Interviewer: The target is the Tox-SHH domain-containing protein from Candidatus Nucleicultrix amoebiphila.

Its sequence is: MGEYRHTGGHHVHAKKAFEGHINYDPKKGFSISNEYMKSLGIDHLKVTSTQRRLFGELAKSGKPNTLKEHTRIAVESLVSGGEGKLTYNQARNIVSKSLKSLKAANVKTPTTIPWNS

The starting minibinder is: QLDDEFSSEPLRLLRRILRRRARRGDREAEAALRAIDRLLDGDGADQAIAAAYDVALSMSDEVYSLGYVVFYFLVSLANGDTDDVEELLREAA

Every structure and binding effect discussed here is computed, not measured.

The first trial puts p.Leu57Arg into helix 3 of the binder. What happens?

Designer: It is predicted to be very harmful. In the template, meaning the best design so far, Leu57 lies against the target's Lys68, Thr71 and Arg72, with a backbone hydrogen bond to Arg72. The arginine variant has no reliable pose, plausibly because it brings positive charge to an already positive patch.

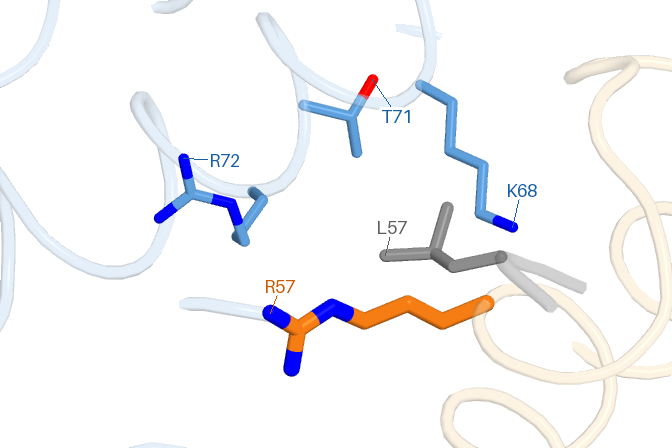
Binder mutation p.Leu57Arg, with the old side chain in gray, the new one in orange, and target Lys68, Thr71 and Arg72 in blue. Dashes in these pictures mark polar contacts in a single prediction; the text goes by what most predictions agree on, which may be fewer bonds.

Interviewer: What about p.Asp84Glu, in helix 5?

Designer: The prediction is that it is strongly harmful. Asp84 forms a salt bridge with target Lys100. Glutamate keeps the charge and adds a methylene group, yet the binder's placement becomes uncertain. That suggests reach and geometry matter here as well as charge.

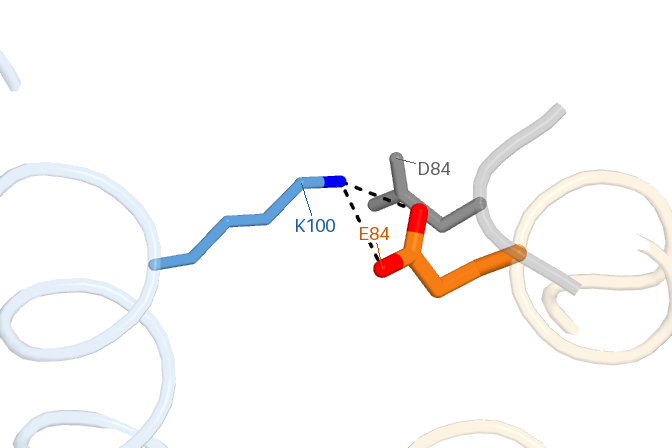
The p.Asp84Glu site with target Lys100.

Interviewer: How does p.Val63Thr fare, in the loop between helices 3 and 4?

Designer: It comes out as very harmful in the prediction. Val63 touches target Leu67, a hydrophobic pairing. Threonine has nearly the same shape but replaces a methyl with a hydroxyl, and no dependable complex emerges. The likely cost is putting a polar group against a nonpolar surface.

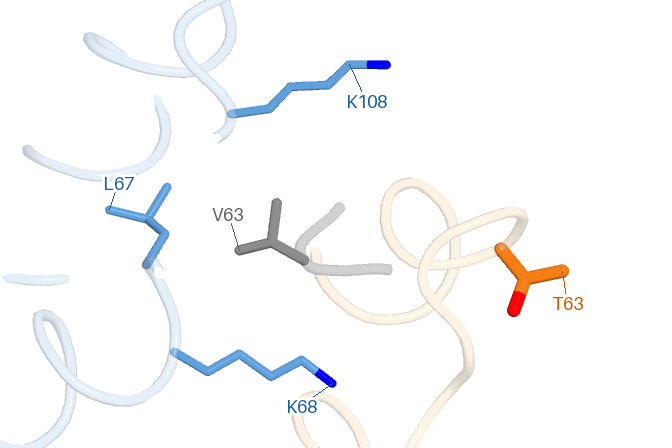
The p.Val63Thr variant laid onto the template's pose, with target Leu67, Lys68 and Lys108.

Interviewer: And p.Val75His, in helix 4?

Designer: That mutation is predicted to be severely harmful. Val75 fits against Asn93 and Ser96 on a target helix. With histidine the binder cannot be placed with confidence, perhaps because a larger, more polar ring suits this close approach poorly.

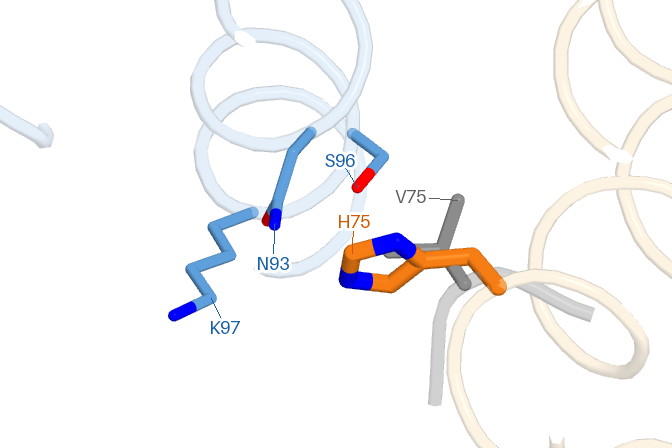
A close view of p.Val75His beside target Asn93, Ser96 and Lys97.

Interviewer: What does p.Ala50Gly do in helix 3?

Designer: Its predicted effect is very harmful. Ala50 only grazes target Asn89 and Arg92, but without its methyl there is no trustworthy pose. Glycine tends to destabilize helices, so the damage may lie in the binder's own structure.

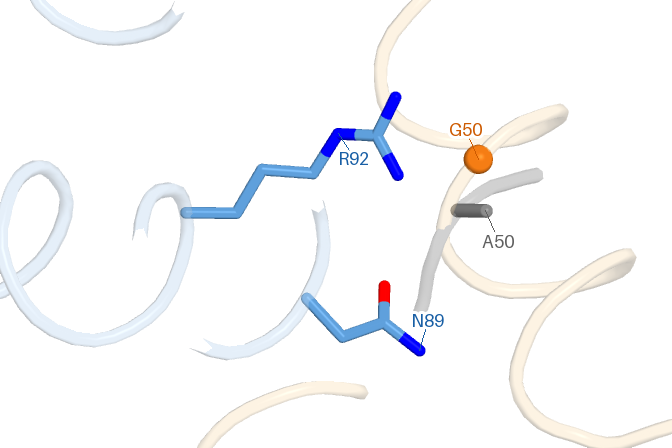
Binder mutation p.Ala50Gly near target Asn89 and Arg92.

Interviewer: And p.Ala50His, at the same position?

Designer: This too is predicted to be strongly harmful. Alanine's light touch on the target gives way to an uncertain binding arrangement. Histidine may crowd the site, and both replacements favor helices less than alanine does, so a small helix former seems to suit it.

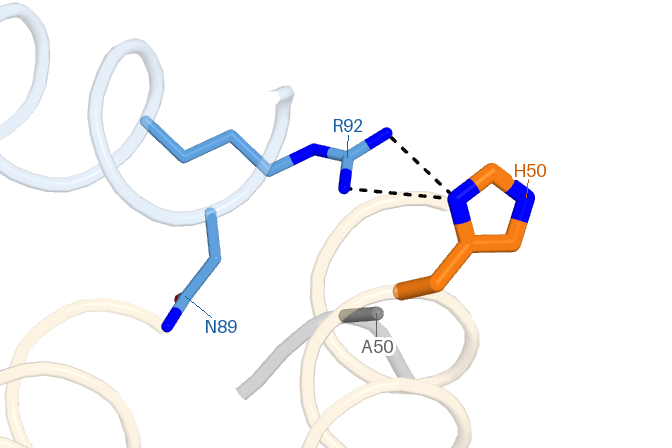
The p.Ala50His site, with target Asn89 and Arg92.

Interviewer: What comes of p.Ser60Gly, in the loop after helix 3?

Designer: A very harmful change is predicted. Ser60 has a backbone hydrogen bond with target Lys68. Glycine could in principle keep such a bond, yet the variant finds no convincing pose. Its extra flexibility may loosen the loop that positions the backbone.

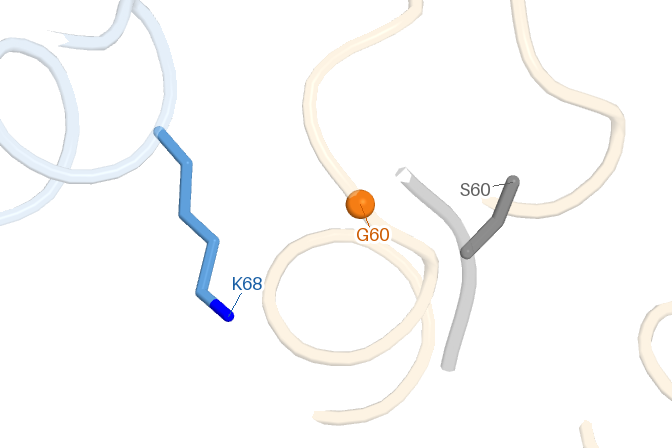
A close view of p.Ser60Gly and target Lys68.

Interviewer: How about p.Tyr68Phe, in the binder's helix 4?

Designer: It is predicted to be harmful. Binder Tyr68 rests on target Leu99 and Lys103, while phenylalanine keeps only Leu99. Elsewhere, binder Val63 gains packing against target Leu99, and binder Asp84 against target Lys100. These gains apparently do not make up for removing the hydroxyl.

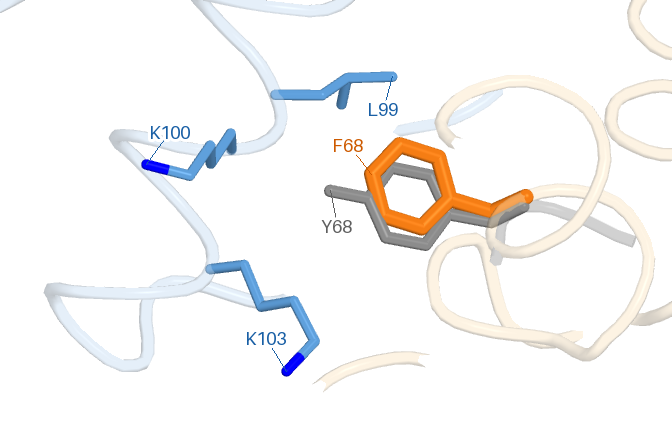
Binder mutation p.Tyr68Phe among target Leu99, Lys100 and Lys103.

Interviewer: What is the result of p.Ser58Trp, in helix 3?

Designer: Severely harmful, according to the prediction. Ser58 just brushes target Arg72, and with tryptophan the complex is no longer well defined. So faint a contact explains little, although the bulky ring may obstruct the approach of helix 3.

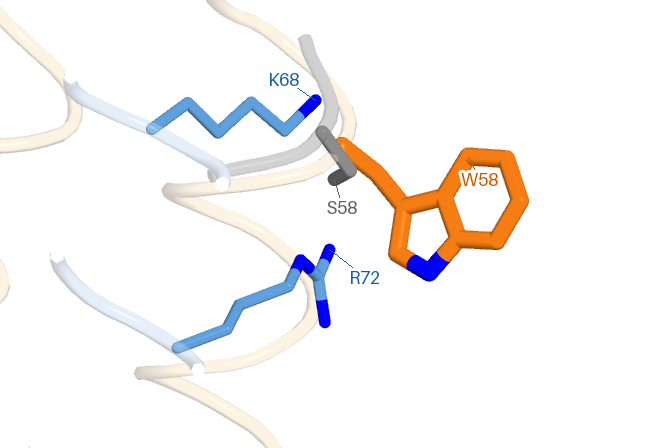
The p.Ser58Trp site beside target Lys68 and Arg72.

Interviewer: Back at binder position 57, what does p.Leu57Phe do?

Designer: The prediction marks it as harmful. Phenylalanine still contacts target Lys68 and Thr71, keeps the backbone hydrogen bond to Arg72 and adds another to Lys68. However, it loses leucine's packing against Arg72. Together with the arginine result, this suggests a preference for a moderately sized aliphatic side chain.

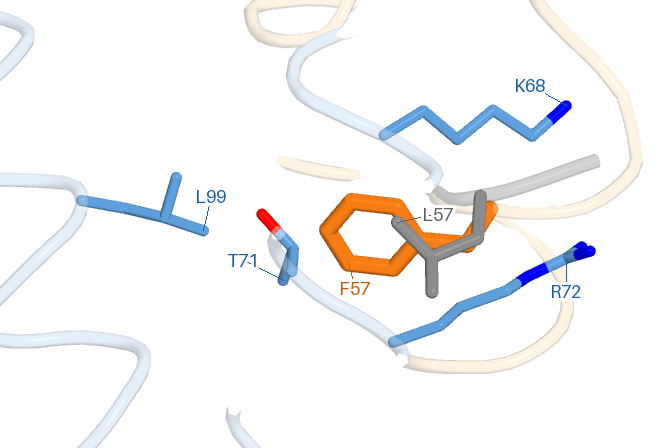
A close view of p.Leu57Phe with target Lys68, Thr71, Arg72 and Leu99.

Interviewer: And p.Val63Gln, in the loop?

Designer: Glutamine there is predicted to be very harmful. Where valine meets target Leu67, this longer, polar side chain yields no credible docking arrangement. As with threonine, the loss of hydrophobic character is a reasonable explanation.

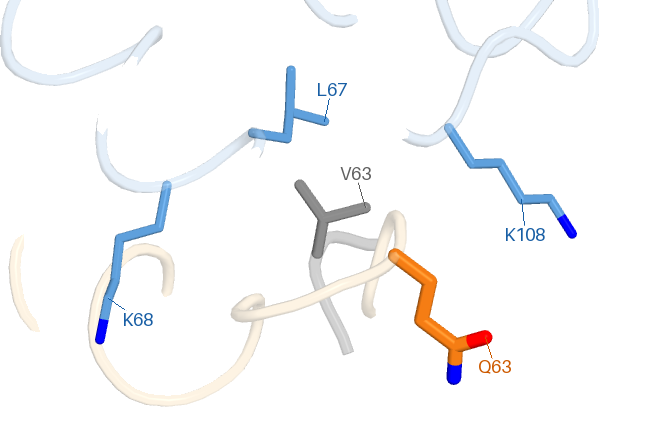
Binder mutation p.Val63Gln near target Leu67, Lys68 and Lys108.

Interviewer: What happens with p.Phe71Gln, in helix 4?

Designer: It is computed to be strongly harmful. Phe71 lies against target Arg92 and Ser96, and glutamine leaves the pose unresolved. An aromatic ring offers a broad, rigid packing face, which a flexible amide probably cannot replace.

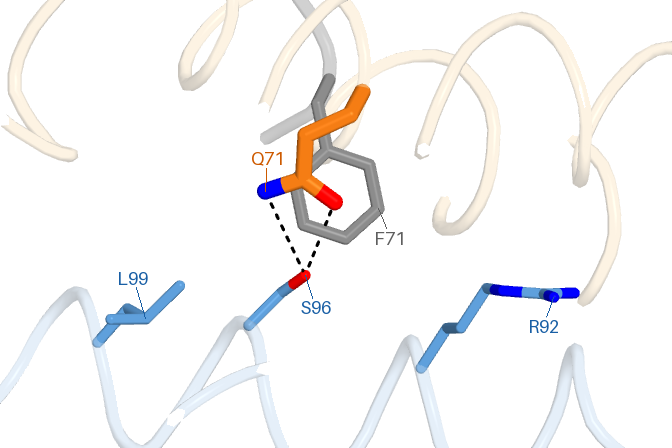
The p.Phe71Gln site with target Arg92, Ser96 and Leu99.

Interviewer: How does p.Val85Leu fare, in helix 5?

Designer: It is predicted to be very helpful compared with the starting design, which has been the template until now. Neither valine nor leucine here makes a lasting contact with the target, so the contacts do not explain the gain. Leucine favors helices more than valine does and might improve the binder's internal packing, but that is conjecture. The template now carries Leu85.

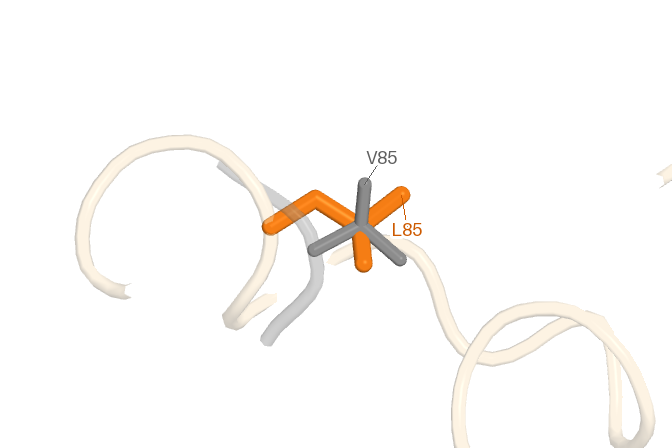
Binder mutation p.Val85Leu, with no target residue near enough to be drawn.

Interviewer: On that template, what does p.Val75Thr do in helix 4?

Designer: The predicted effect is strongly harmful. Threonine still touches target Asn93 and trades valine's packing on Ser96 for a hydrogen bond. Meanwhile, binder Asn79 loses its hydrogen bond to target Asn93, and binder Tyr64 no longer packs against target Val107. Taken with histidine, this points to a small nonpolar residue at position 75, even though its target neighbors are polar.

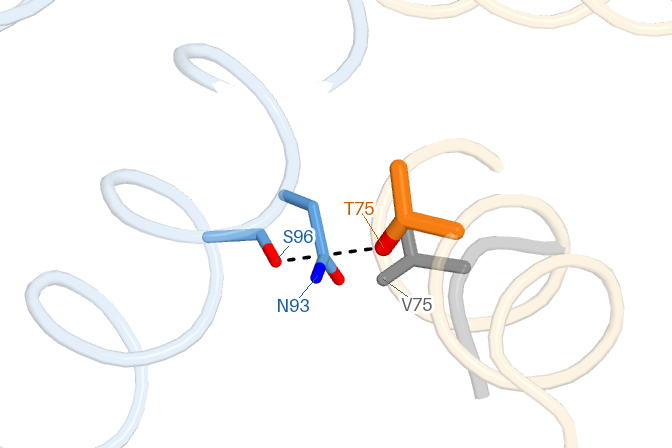
A close view of p.Val75Thr beside target Asn93 and Ser96.

Interviewer: What about p.Tyr68Phe with Leu85 in place?

Designer: Here it is predicted to be very harmful. Once more the ring keeps target Leu99 and loses Lys103, and this time binder Tyr64 also loses its packing against target Val107. Both trials suggest that the hydroxyl helps seat this part of the binder.

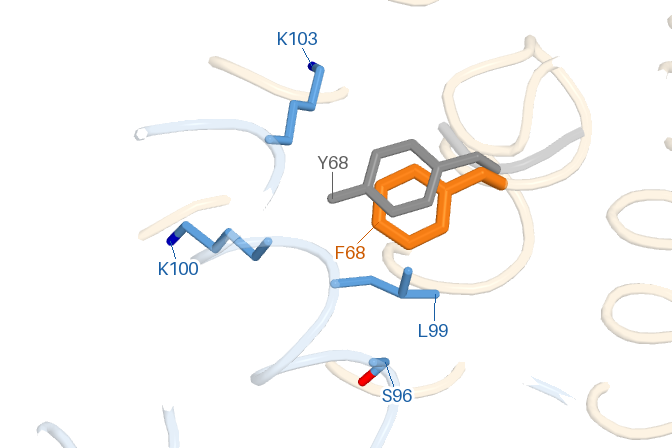
The p.Tyr68Phe site with target Ser96, Leu99, Lys100 and Lys103.

Interviewer: What comes of p.Tyr64Lys, in the loop before helix 4?

Designer: A severely harmful result is predicted. In the template, Tyr64 hydrogen bonds to the backbone of target Lys103 and Val107, and lies against both residues and Lys108. Lysine gives no reliable pose, possibly because the neighboring target lysines repel it.

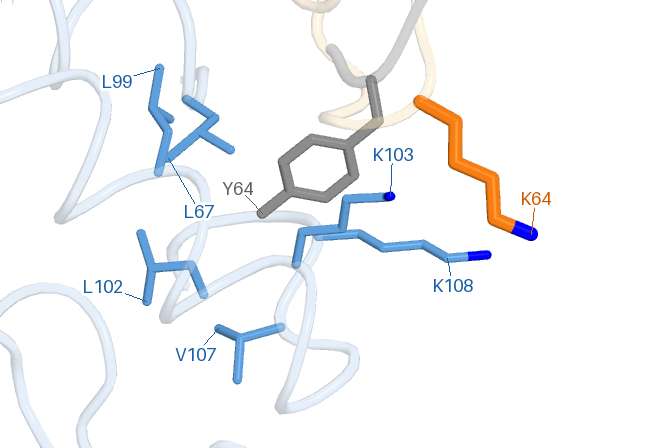
Binder mutation p.Tyr64Lys, with target residues including Lys103, Val107 and Lys108.

Interviewer: And p.Val63Glu, one position earlier?

Designer: It is predicted to be very harmful. Val63 in this template touches target Leu67, Lys68 and Lys108, and with glutamate the binder's position is in doubt despite those nearby positive charges. Every polar replacement tried here fares poorly, which suggests that valine serves to pack against the leucine and the lysines' hydrocarbon stems.

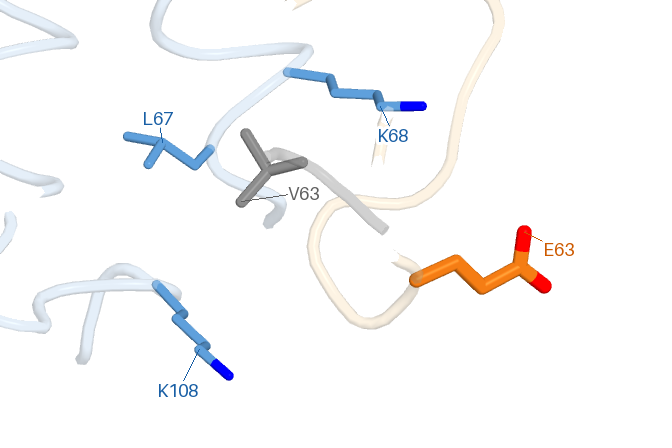
The p.Val63Glu variant laid onto the template's pose, with target Leu67, Lys68 and Lys108.

Interviewer: How does p.Tyr64Asp fare, in the same loop?

Designer: The prediction is that it is very helpful, and it joins Leu85 in the template. Aspartate gives up tyrosine's hydrogen bonds to the target backbone and its contact with Val107, but stays against Lys103 and Lys108 and forms a salt bridge with Lys108. Given the opposite result with lysine, charge complementarity is a likely reason.

The pose also shifts. Binder Tyr53 gains contact with target Thr71, binder Glu62 with target Lys108, and binder Val63 with target Leu99. The backbone hydrogen bonds of binder Leu57 and Ser60 disappear, as does the contact of binder Tyr68 with target Lys103. The gain may therefore reflect the whole rearrangement.

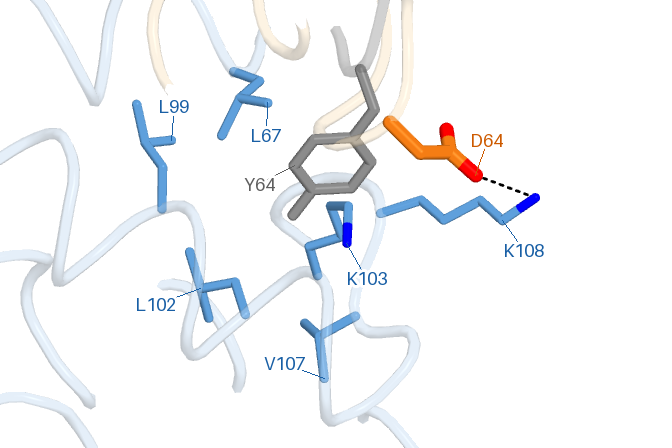
Binder mutation p.Tyr64Asp, with target residues including Leu99, Lys103, Val107 and Lys108.

Interviewer: Which design is best overall?

Designer: The one carrying p.Val85Leu and p.Tyr64Asp. It is predicted to be far better than the start, and its interface is modelled with confidence.

Its sequence is: QLDDEFSSEPLRLLRRILRRRARRGDREAEAALRAIDRLLDGDGADQAIAAAYDVALSMSDEVDSLGYVVFYFLVSLANGDTDDLEELLREAA

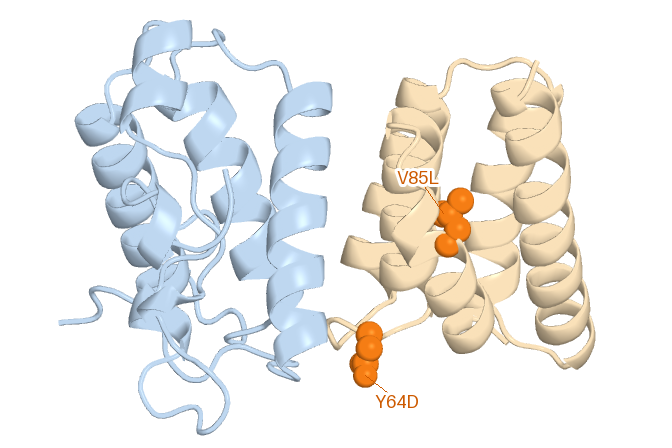
The whole final complex, with the target in pale blue, the binder in pale orange, and binder side chains Asp64 and Leu85 as orange spheres.

Interviewer: What does this target want from a binder?

Designer: The predictions favor nonpolar and aromatic side chains against its helices, with acids placed to meet its lysines. On binder helix 3, Tyr53 and Leu57 cover target Lys68, Thr71, Arg72, Val75 and Arg92. On binder helix 4, Tyr68, Phe71, Tyr72 and Val75 follow the target helix from Arg92 to Lys103. In the loop, binder Val63 nestles among target Leu67, Leu99 and Leu102, and its backbone hydrogen bonds to that of Lys108.

Around this packing, binder Asp64, Asp84 and Glu91 pair with target Lys108, Lys100 and Lys103, respectively. Binder Asp46, Ser76 and Asn79 add hydrogen bonds to target Asn89, Lys100 and Asn93, though no trial varies those binder residues.

Among the binder positions tested, the predictions prefer leucine at 57, valine at 63 and 75, tyrosine at 68, phenylalanine at 71, and aspartate at 64 and 84. They also favor leucine at 85, without any steady target contact. They disfavor positive charge at 57 or 64, polar replacements at 63, 71 or 75, bulky rings at 50, 57 or 58, and glycine at 50 or 60. Negative charge appears to help only where its position and reach suit the target, since glutamate at either 63 or 84 is predicted to be very harmful.